Designing a minibinder against a FlgN family protein

The site on this FlgN family protein from Rhodomicrobium is a long, mostly helical surface where leucines and isoleucines lie among polar and charged residues. A binder has to cover the hydrophobic side chains while compensating any polar groups it takes away from water.

Target sequence: MIDRDKTIGVARVALKRLVRTLDAENKALVALDARHIGEFSAAKTESLLELHHIGISISAQTLPDDLRPLVDLARQKLDLNQWLLLMHLEAARAITATIMHAICDSESDGTYSRSILR

Starting binder, 76 residues: MSDKNKTPFEIIQDIADKIQRQQKTSESIGSSLFKNFKRSELKKAIKILLKKKAAGKLTPLEADSLDVVIEHYNSN

Predicted complex (target, then binder):
Amino acid sequence: MIDRDKTIGVARVALKRLVRTLDAENKALVALDARHIGEFSAAKTESLLELHHIGISISAQTLPDDLRPLVDLARQKLDLNQWLLLMHLEAARAITATIMHAICDSESDGTYSRSILR
Amino acid sequence: MSDKNKTPFEIIQDIADKIQRQQKTSESIGSSLFKNFKRSELKKAIKILLKKKAAGKLTPLEADSLDVVIEHYNSN
Repeated sequence: MIDRDKTIGVARVALKRLVRTLDAENKALVALDARHIGEFSAAKTESLLELHHIGISISAQTLPDDLRPLVDLARQKLDLNQWLLLMHLEAARAITATIMHAICDSESDGTYSRSILR
Repeated sequence: MSDKNKTPFEIIQDIADKIQRQQKTSESIGSSLFKNFKRSELKKAIKILLKKKAAGKLTPLEADSLDVVIEHYNSN
């Protein structure tokens, strides 16, 4: 059955939507706004499932010339997204350690009752 | 071109794999922030960091941590 053109069209739409999601998340992360990571993660999960199905549907064809720049753009945005997420993960770990250290310093002052810390 | 010998399936799958890796990173961010602290512990940390701020002893990391912890404490 000839569904190749439809499958390529679906791939184009899915990749464009992924790029829009990544642009929005990357802008938020650059602005040091990590509040919506969960919402962006849900949107990326939808893209992941879509792309898995598209990958199965695309058989022995080469990618159309106009789709390849979109693939390259998505990769570029994903690489930036991964870098920004790793930086935010490191910041989250540093914040957690700072809070833990502050609590421990309070306990060492001798005026603070013993605390169960995890 | 890094895609020269890849099928369209492999190219799309590479993108999907990158997304999946980023999902794991996103989950780790969520699990690293504040889930293991009692509300009373967060309040104590805020008090200590505010005391350091008033004394002019707050490092840039501590200042960022204070802002984030206050926002979280007031939202929960």

All structures and outcomes here are predicted rather than measured, so real binding may differ. Each trial mutates the template, meaning the best binder so far, and is compared with it.

1. Binder loop residue Phe37 rests on target Thr96, Ile99, Met100 and Ile103. What happens on mutating phenylalanine 37 to tyrosine? Result: Predicted binding is much stronger, and Tyr37 enters the template. It keeps these contacts except Thr96, while binder Ser32 and Leu42 gain packing and Phe34 loses it. A hydroxyl-bearing ring may suit the edge of this hydrophobic patch, though the contacts do not explain so large a gain.

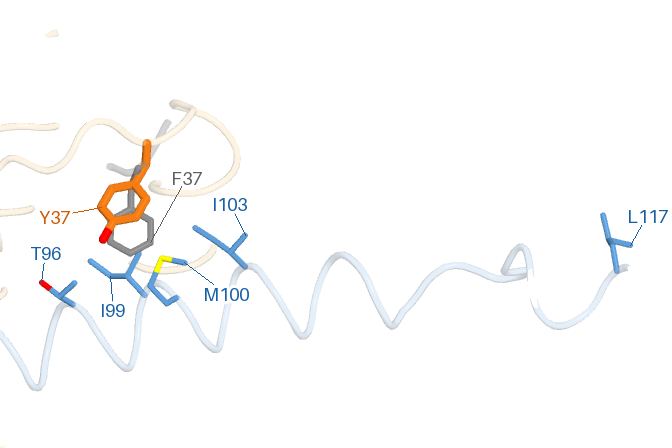
Phenylalanine 37 (gray) to tyrosine (orange), with target Thr96, Ile99, Met100 and Ile103 in blue. These views use one predicted model apiece and draw its polar contacts as dashes; some don't hold up in repeat predictions, and the text doesn't count them.

2. In binder helix 1, Lys18 forms a salt bridge with target Asp79, Gln22 hydrogen-bonds to target Leu78's backbone, and Ile29 meets target Ile37, Leu85, His88 and Leu89. Asp64, in helix 3, touches target Leu32. What follows from lysine 18 to alanine, glutamine 22 to alanine, isoleucine 29 to serine and aspartate 64 to arginine? Result: The design ranks far worse. The salt bridge disappears and Ser29 only grazes target Leu89, although Arg64 reaches target Met87 and Ala91. Trimming helix 1 probably costs most, but no mutation is isolated.

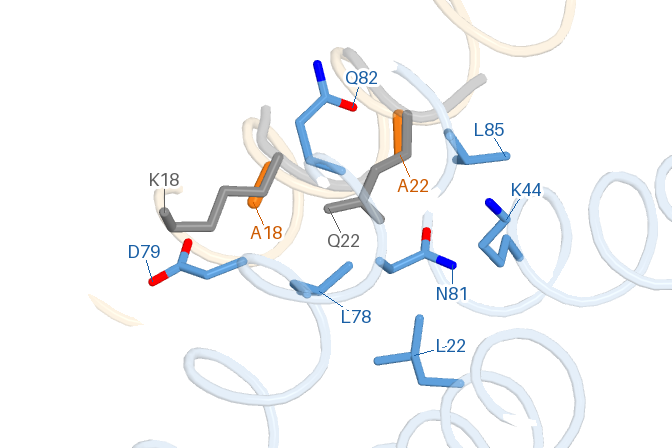
Glutamine 22 and lysine 18, each to alanine, beside target Leu78, Asp79 and Gln82.

3. Binder Lys18 lies against target Leu78 while pairing with Asp79. What does lysine 18 to glutamate do alone? Result: The modelled interaction gets much weaker. Glu18 keeps the packing but has no salt bridge, and binder Thr25 loses its hydrogen bond to target Gln82. Losing a charge pair without replacement is the likely cause.

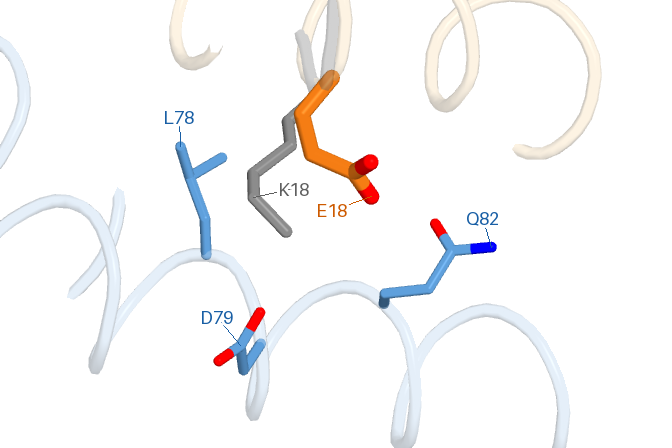
Lysine 18 to glutamate, near target Leu78, Asp79 and Gln82.

4. Glu62, in binder helix 3, covers target Ala91, Ala94 and Ile95. How does glutamate 62 to threonine fare? Result: It ranks worse. Thr62 retains only Ile95, suggesting that glutamate's longer carbon chain supplies useful packing despite its charge.

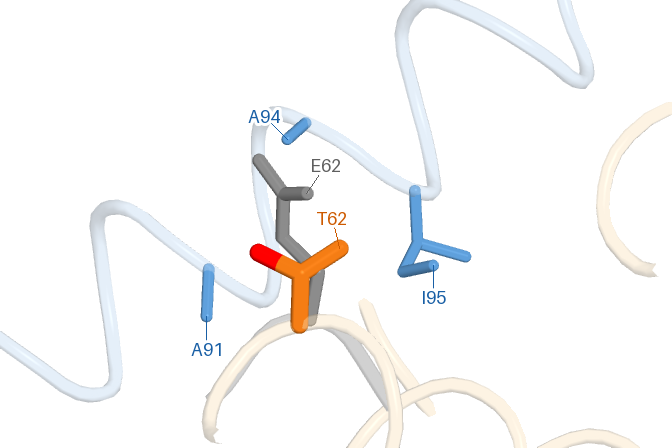
Glutamate 62 to threonine, with target Ala91, Ala94 and Ile95.

5. Besides its hydrogen bond, binder Gln22 makes packing contacts with target Leu78, Asn81, Gln82 and Leu85. What is the effect of glutamine 22 to threonine? Result: The modelled interface improves, and the template takes on Thr22. It hydrogen-bonds to target Lys44 and still touches Gln82 and Leu85. Binder Ser32 also gains hydrogen bonds to target Thr96 and the backbone of Ala92. The short hydroxyl side chain seems well placed for the lysine.

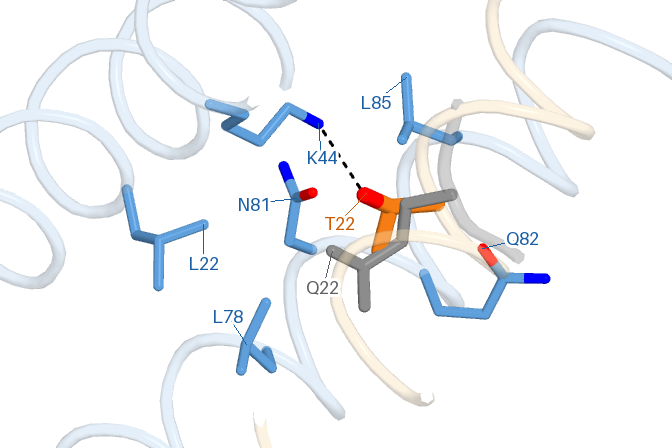
Glutamine 22 to threonine, among target Lys44, Leu78, Gln82 and Leu85.

6. One turn along, binder Ser26 brushes target Glu25, Ile37, Lys44 and Leu85. What comes of serine 26 to threonine? Result: Predicted binding is much weaker. Thr26 packs against Ile37, but binder helix 2 loses contacts with target Ile95 and Ile99. The added methyl group may disturb how the binder sits.

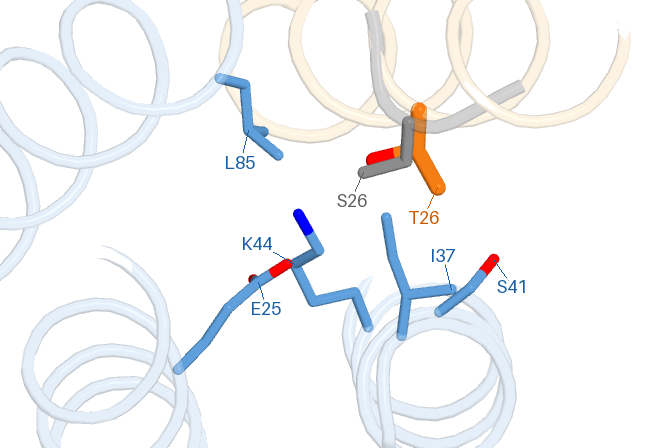
Serine 26 to threonine, near target Glu25, Ile37, Lys44 and Leu85.

7. Binder Ile29 sits in the target patch around Leu85. Binder Leu42, Glu62 and, faintly, Val69 touch the target between Ala91 and Ile99. How do isoleucine 29 to valine, leucine 42 to serine, glutamate 62 to tyrosine and valine 69 to histidine fare together? Result: The modelled interface deteriorates sharply. Val29 loses Leu85, Ser42 has no lasting contact, Tyr62 keeps only target Ile95, and His69 skims Ile99. Thinner hydrophobic coverage is a plausible shared cause.

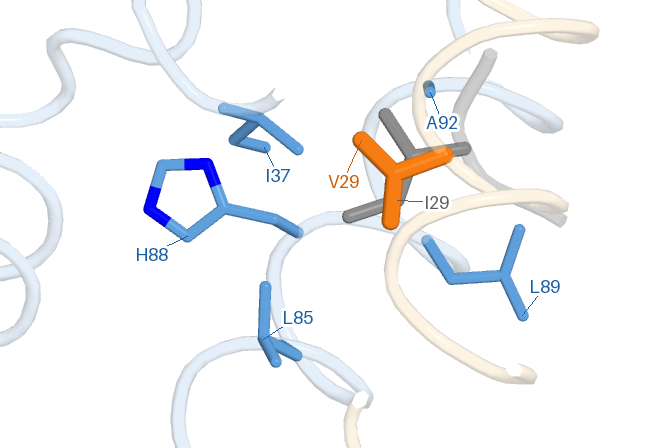
Isoleucine 29 to valine, with target Ile37, Leu85, His88 and Leu89.

8. Binder Pro8 nestles against target Ile58 and the following loop, Asp14 grazes target Arg75, Ile15 meets target Val71, and Glu41 touches target Ile103. What follows from proline 8 to methionine, aspartate 14 to isoleucine, isoleucine 15 to valine and glutamate 41 to aspartate? Result: This combination ranks far worse. Met8 reaches more target residues, Ile14 packs against Arg75, Val15 trades Val71 for target Leu51 and Arg75, and Asp41 keeps Ile103. These contacts offer no clear explanation, though proline's rigidity may matter.

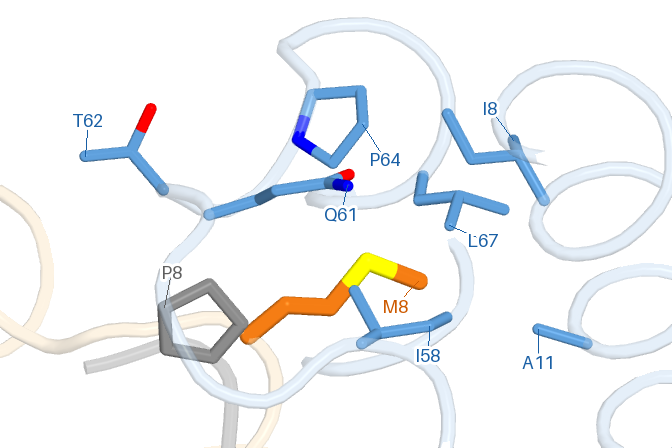
Proline 8 to methionine, near target Ile58, Gln61, Pro64 and Leu67.

9. Leu61, in binder helix 3, contacts target Leu32, Met87 and His88. What does leucine 61 to phenylalanine do? Result: Predicted binding is essentially unchanged, and the template keeps leucine. Phe61 touches the same residues, so either hydrophobic shape appears acceptable.

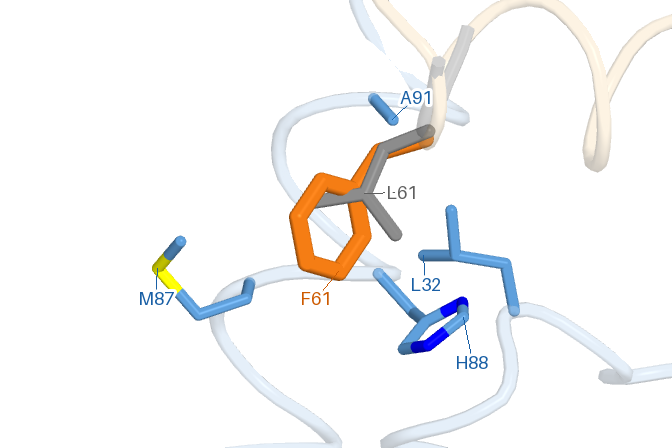
Leucine 61 to phenylalanine, beside target Leu32, Met87 and His88.

10. In the Thr22 template, binder Lys18 touches target Arg75 and Leu78 and pairs with Asp79. How does lysine 18 to glutamate fare here? Result: The modelled interaction gets weaker. Glu18 forms a salt bridge with Arg75 but lies near the negative Asp79. The new pairing may offset part of the cost, which is smaller than in trial 3.

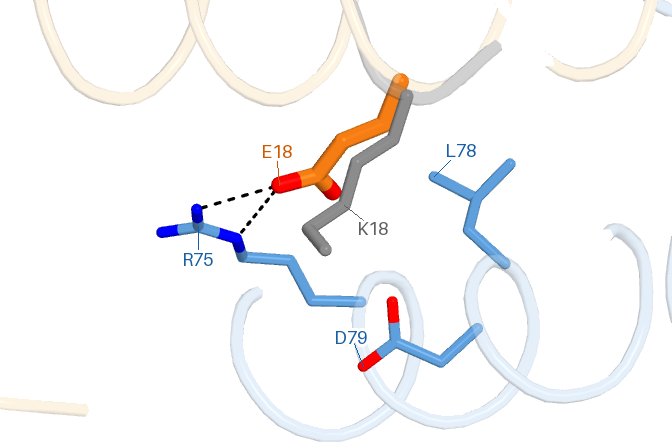
Lysine 18 to glutamate, with target Arg75, Leu78 and Asp79.

11. Binder Asp3 pairs with target Arg75, Gln23 hydrogen-bonds to target Ser41 and Thr45, Tyr37 covers target Ile99, Met100 and Ile103, and Asp64 touches target Leu32. What comes of aspartate 3 to proline, glutamine 23 to leucine, tyrosine 37 to isoleucine and aspartate 64 to phenylalanine? Result: Predicted binding is weaker. Pro3 loses the salt bridge, Leu23 packs without hydrogen bonds, and Ile37 keeps only Ile99. Phe64 adds target Met87, His88 and Ala91, apparently too little compensation.

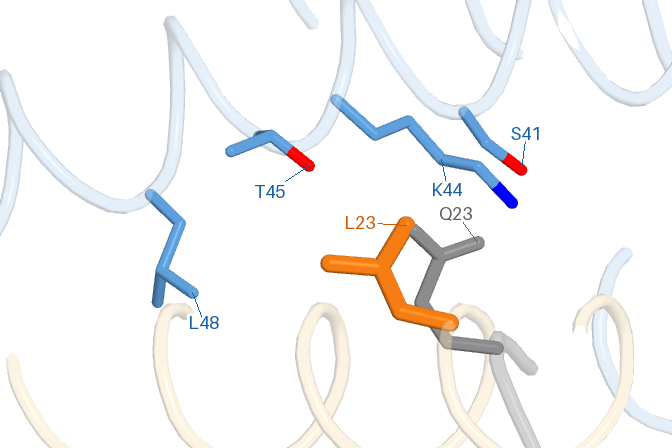
Glutamine 23 to leucine, near target Ser41, Lys44 and Thr45.

12. Binder Arg21 touches target Gln82, and Ala45 meets target Ile99. Binder Asp64 and, lightly, Pro60 contact target Leu32. What happens with arginine 21 to leucine, alanine 45 to proline, proline 60 to methionine and aspartate 64 to isoleucine? Result: The modelled interface deteriorates greatly. Leu21 and Pro45 keep their partners, Met60 grazes target Met87 and Ile64 adds packing, but binder Ser32 loses its hydrogen bonds. Proline may distort helix 2, although it is not tested alone.

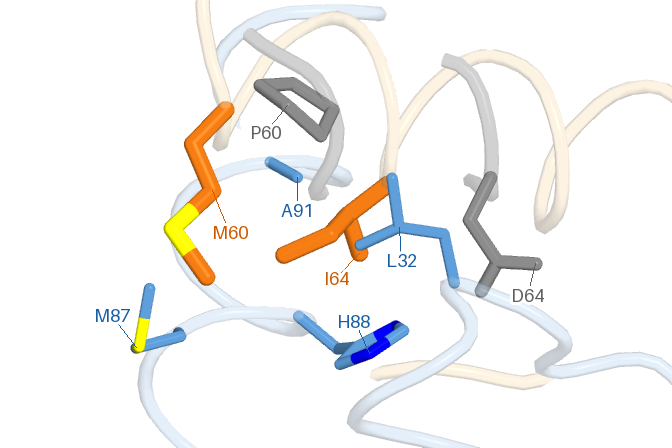
Aspartate 64 to isoleucine and proline 60 to methionine near target Leu32, Met87, His88 and Ala91, with the old binder overlaid on the new pose.

13. Binder loop residue Leu58 leans on target Ile95. What is the effect of leucine 58 to tyrosine? Result: The variant ranks far worse. Tyr58 still touches Ile95, while binder Ser32 loses its hydrogen bond to target Ala92. So small a contact change leaves the large drop unexplained.

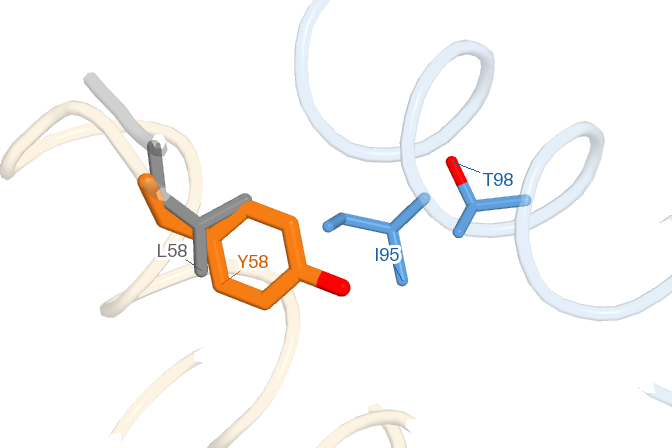
Leucine 58 to tyrosine, beside target Ile95 and Thr98.

14. Binder Lys18 pairs with target Asp79, and Leu49, in helix 2, covers target Ile95, Thr98 and Ile99. Binder Leu61 meets target Leu32, Met87 and His88, while Glu71 skims target Arg35. How do lysine 18 to glutamate, leucine 49 to phenylalanine, leucine 61 to phenylalanine and glutamate 71 to serine fare together? Result: The modelled interaction gets stronger, and all four enter the template. The binder shifts, with Glu18 pairing with target Arg75 while still near Asp79, Phe49 covering the same patch, Phe61 moving to target Ala94 and Ser71 reaching Leu32. Binder Gln13 and Gln23 gain hydrogen bonds to target His52 and Lys44, respectively. Since Glu18 alone ranks worse and Phe61 alone is neutral, the gain probably comes from Phe49, Ser71 or the combination.

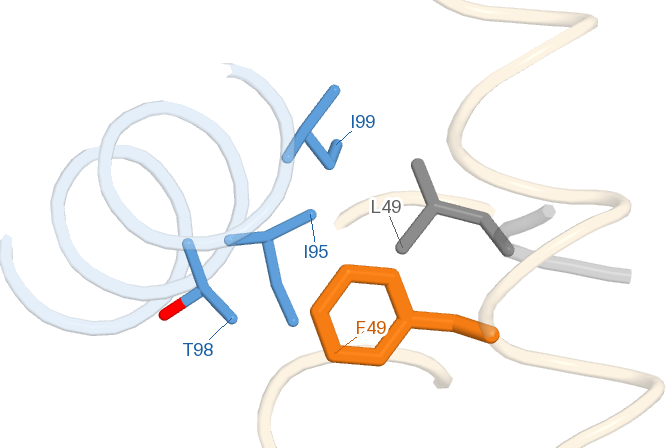
Leucine 49 to phenylalanine, with target Ile95, Thr98 and Ile99.

15. Binder Pro8 lies against target Ile58 and the adjoining loop, Glu18 pairs with target Arg75, Thr22 hydrogen-bonds to target Lys44, and Ile29 contacts target Leu85, His88 and Leu89. What follows from proline 8 to glutamine, glutamate 18 to tyrosine, threonine 22 to glutamate and isoleucine 29 to tryptophan? Result: The design ranks far worse. The binder cannot be placed reliably, so its new contacts are unknown. Larger side chains along helix 1 may prevent it from seating.

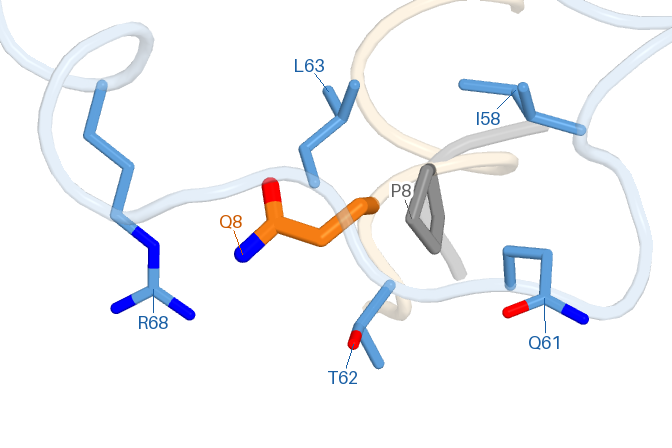
Proline 8 to glutamine, with target Ile58, Gln61, Thr62 and Leu63.

16. Binder Asp3 and Asp14 both pair with target Arg75, and Ile12 rests on target Leu51 and Gly55. Binder His72 touches target Ala34 and hydrogen-bonds to His88. What comes of aspartate 3 to lysine, isoleucine 12 to threonine, aspartate 14 to serine and histidine 72 to asparagine? Result: Predicted binding is much weaker. The pose moves, Lys3 and Asn72 lack stable contacts, Thr12 keeps its neighbours, and Ser14 offers Arg75 only a hydrogen bond. The lost salt bridges probably contribute, though their share is uncertain.

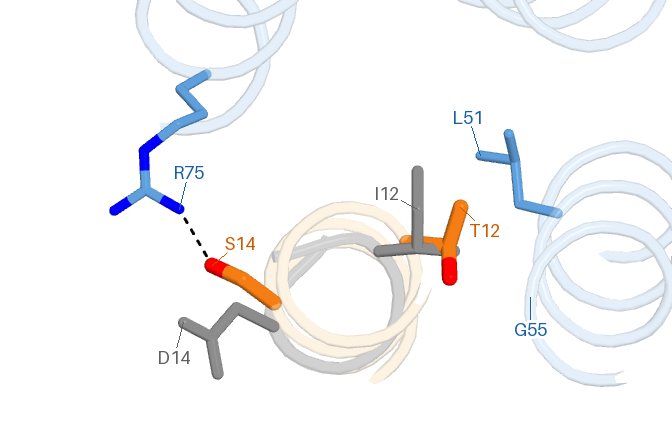
Isoleucine 12 to threonine and aspartate 14 to serine, near target Leu51, Gly55 and Arg75.

The best design is the template from trial 14, which ranks far better than the start and carries Glu18, Thr22, Tyr37, Phe49, Phe61 and Ser71.

Final sequence: MSDKNKTPFEIIQDIADEIQRTQKTSESIGSSLFKNYKRSELKKAIKIFLKKKAAGKLTPFEADSLDVVISHYNSN

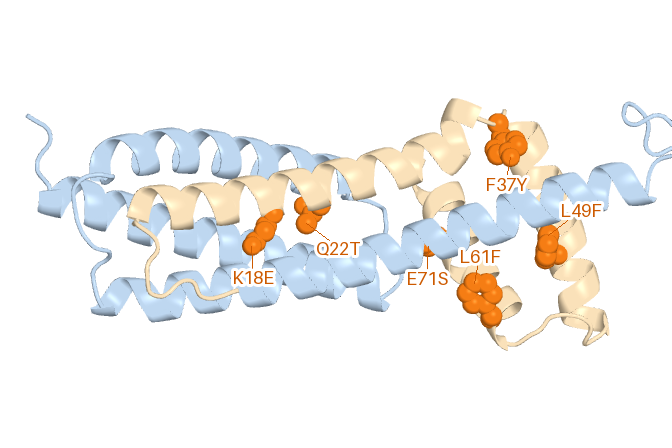
The final complex, with the target pale blue, the binder pale orange and the mutated side chains as orange spheres.

The predictions favor a binder whose first helix lays Pro8, Ile11, Ile12, Ile15, Ile19 and Ile29 along the target's hydrophobic surface. They favor polar side chains in between: Thr22 and Gln23 hydrogen-bonding around target Lys44, and a small serine at 26. Acidic binder residues at 3 and 14 appear to suit target Arg75. At binder position 18, lysine outranks glutamate in single mutations, and glutamate is carried forward only in the combination that shifts the pose.

Against target Ala91 to Met100, the favored design places aromatic side chains at 37, 49 and 61, with only Tyr37 shown to help alone. The predictions disfavor threonine at binder positions 26 and 62 and tyrosine at 58. With less certainty, because the mutations come in groups, they also argue against shrinking hydrophobic anchors, putting proline inside helix 2 and trading hydrogen bonds for extra hydrophobic contact.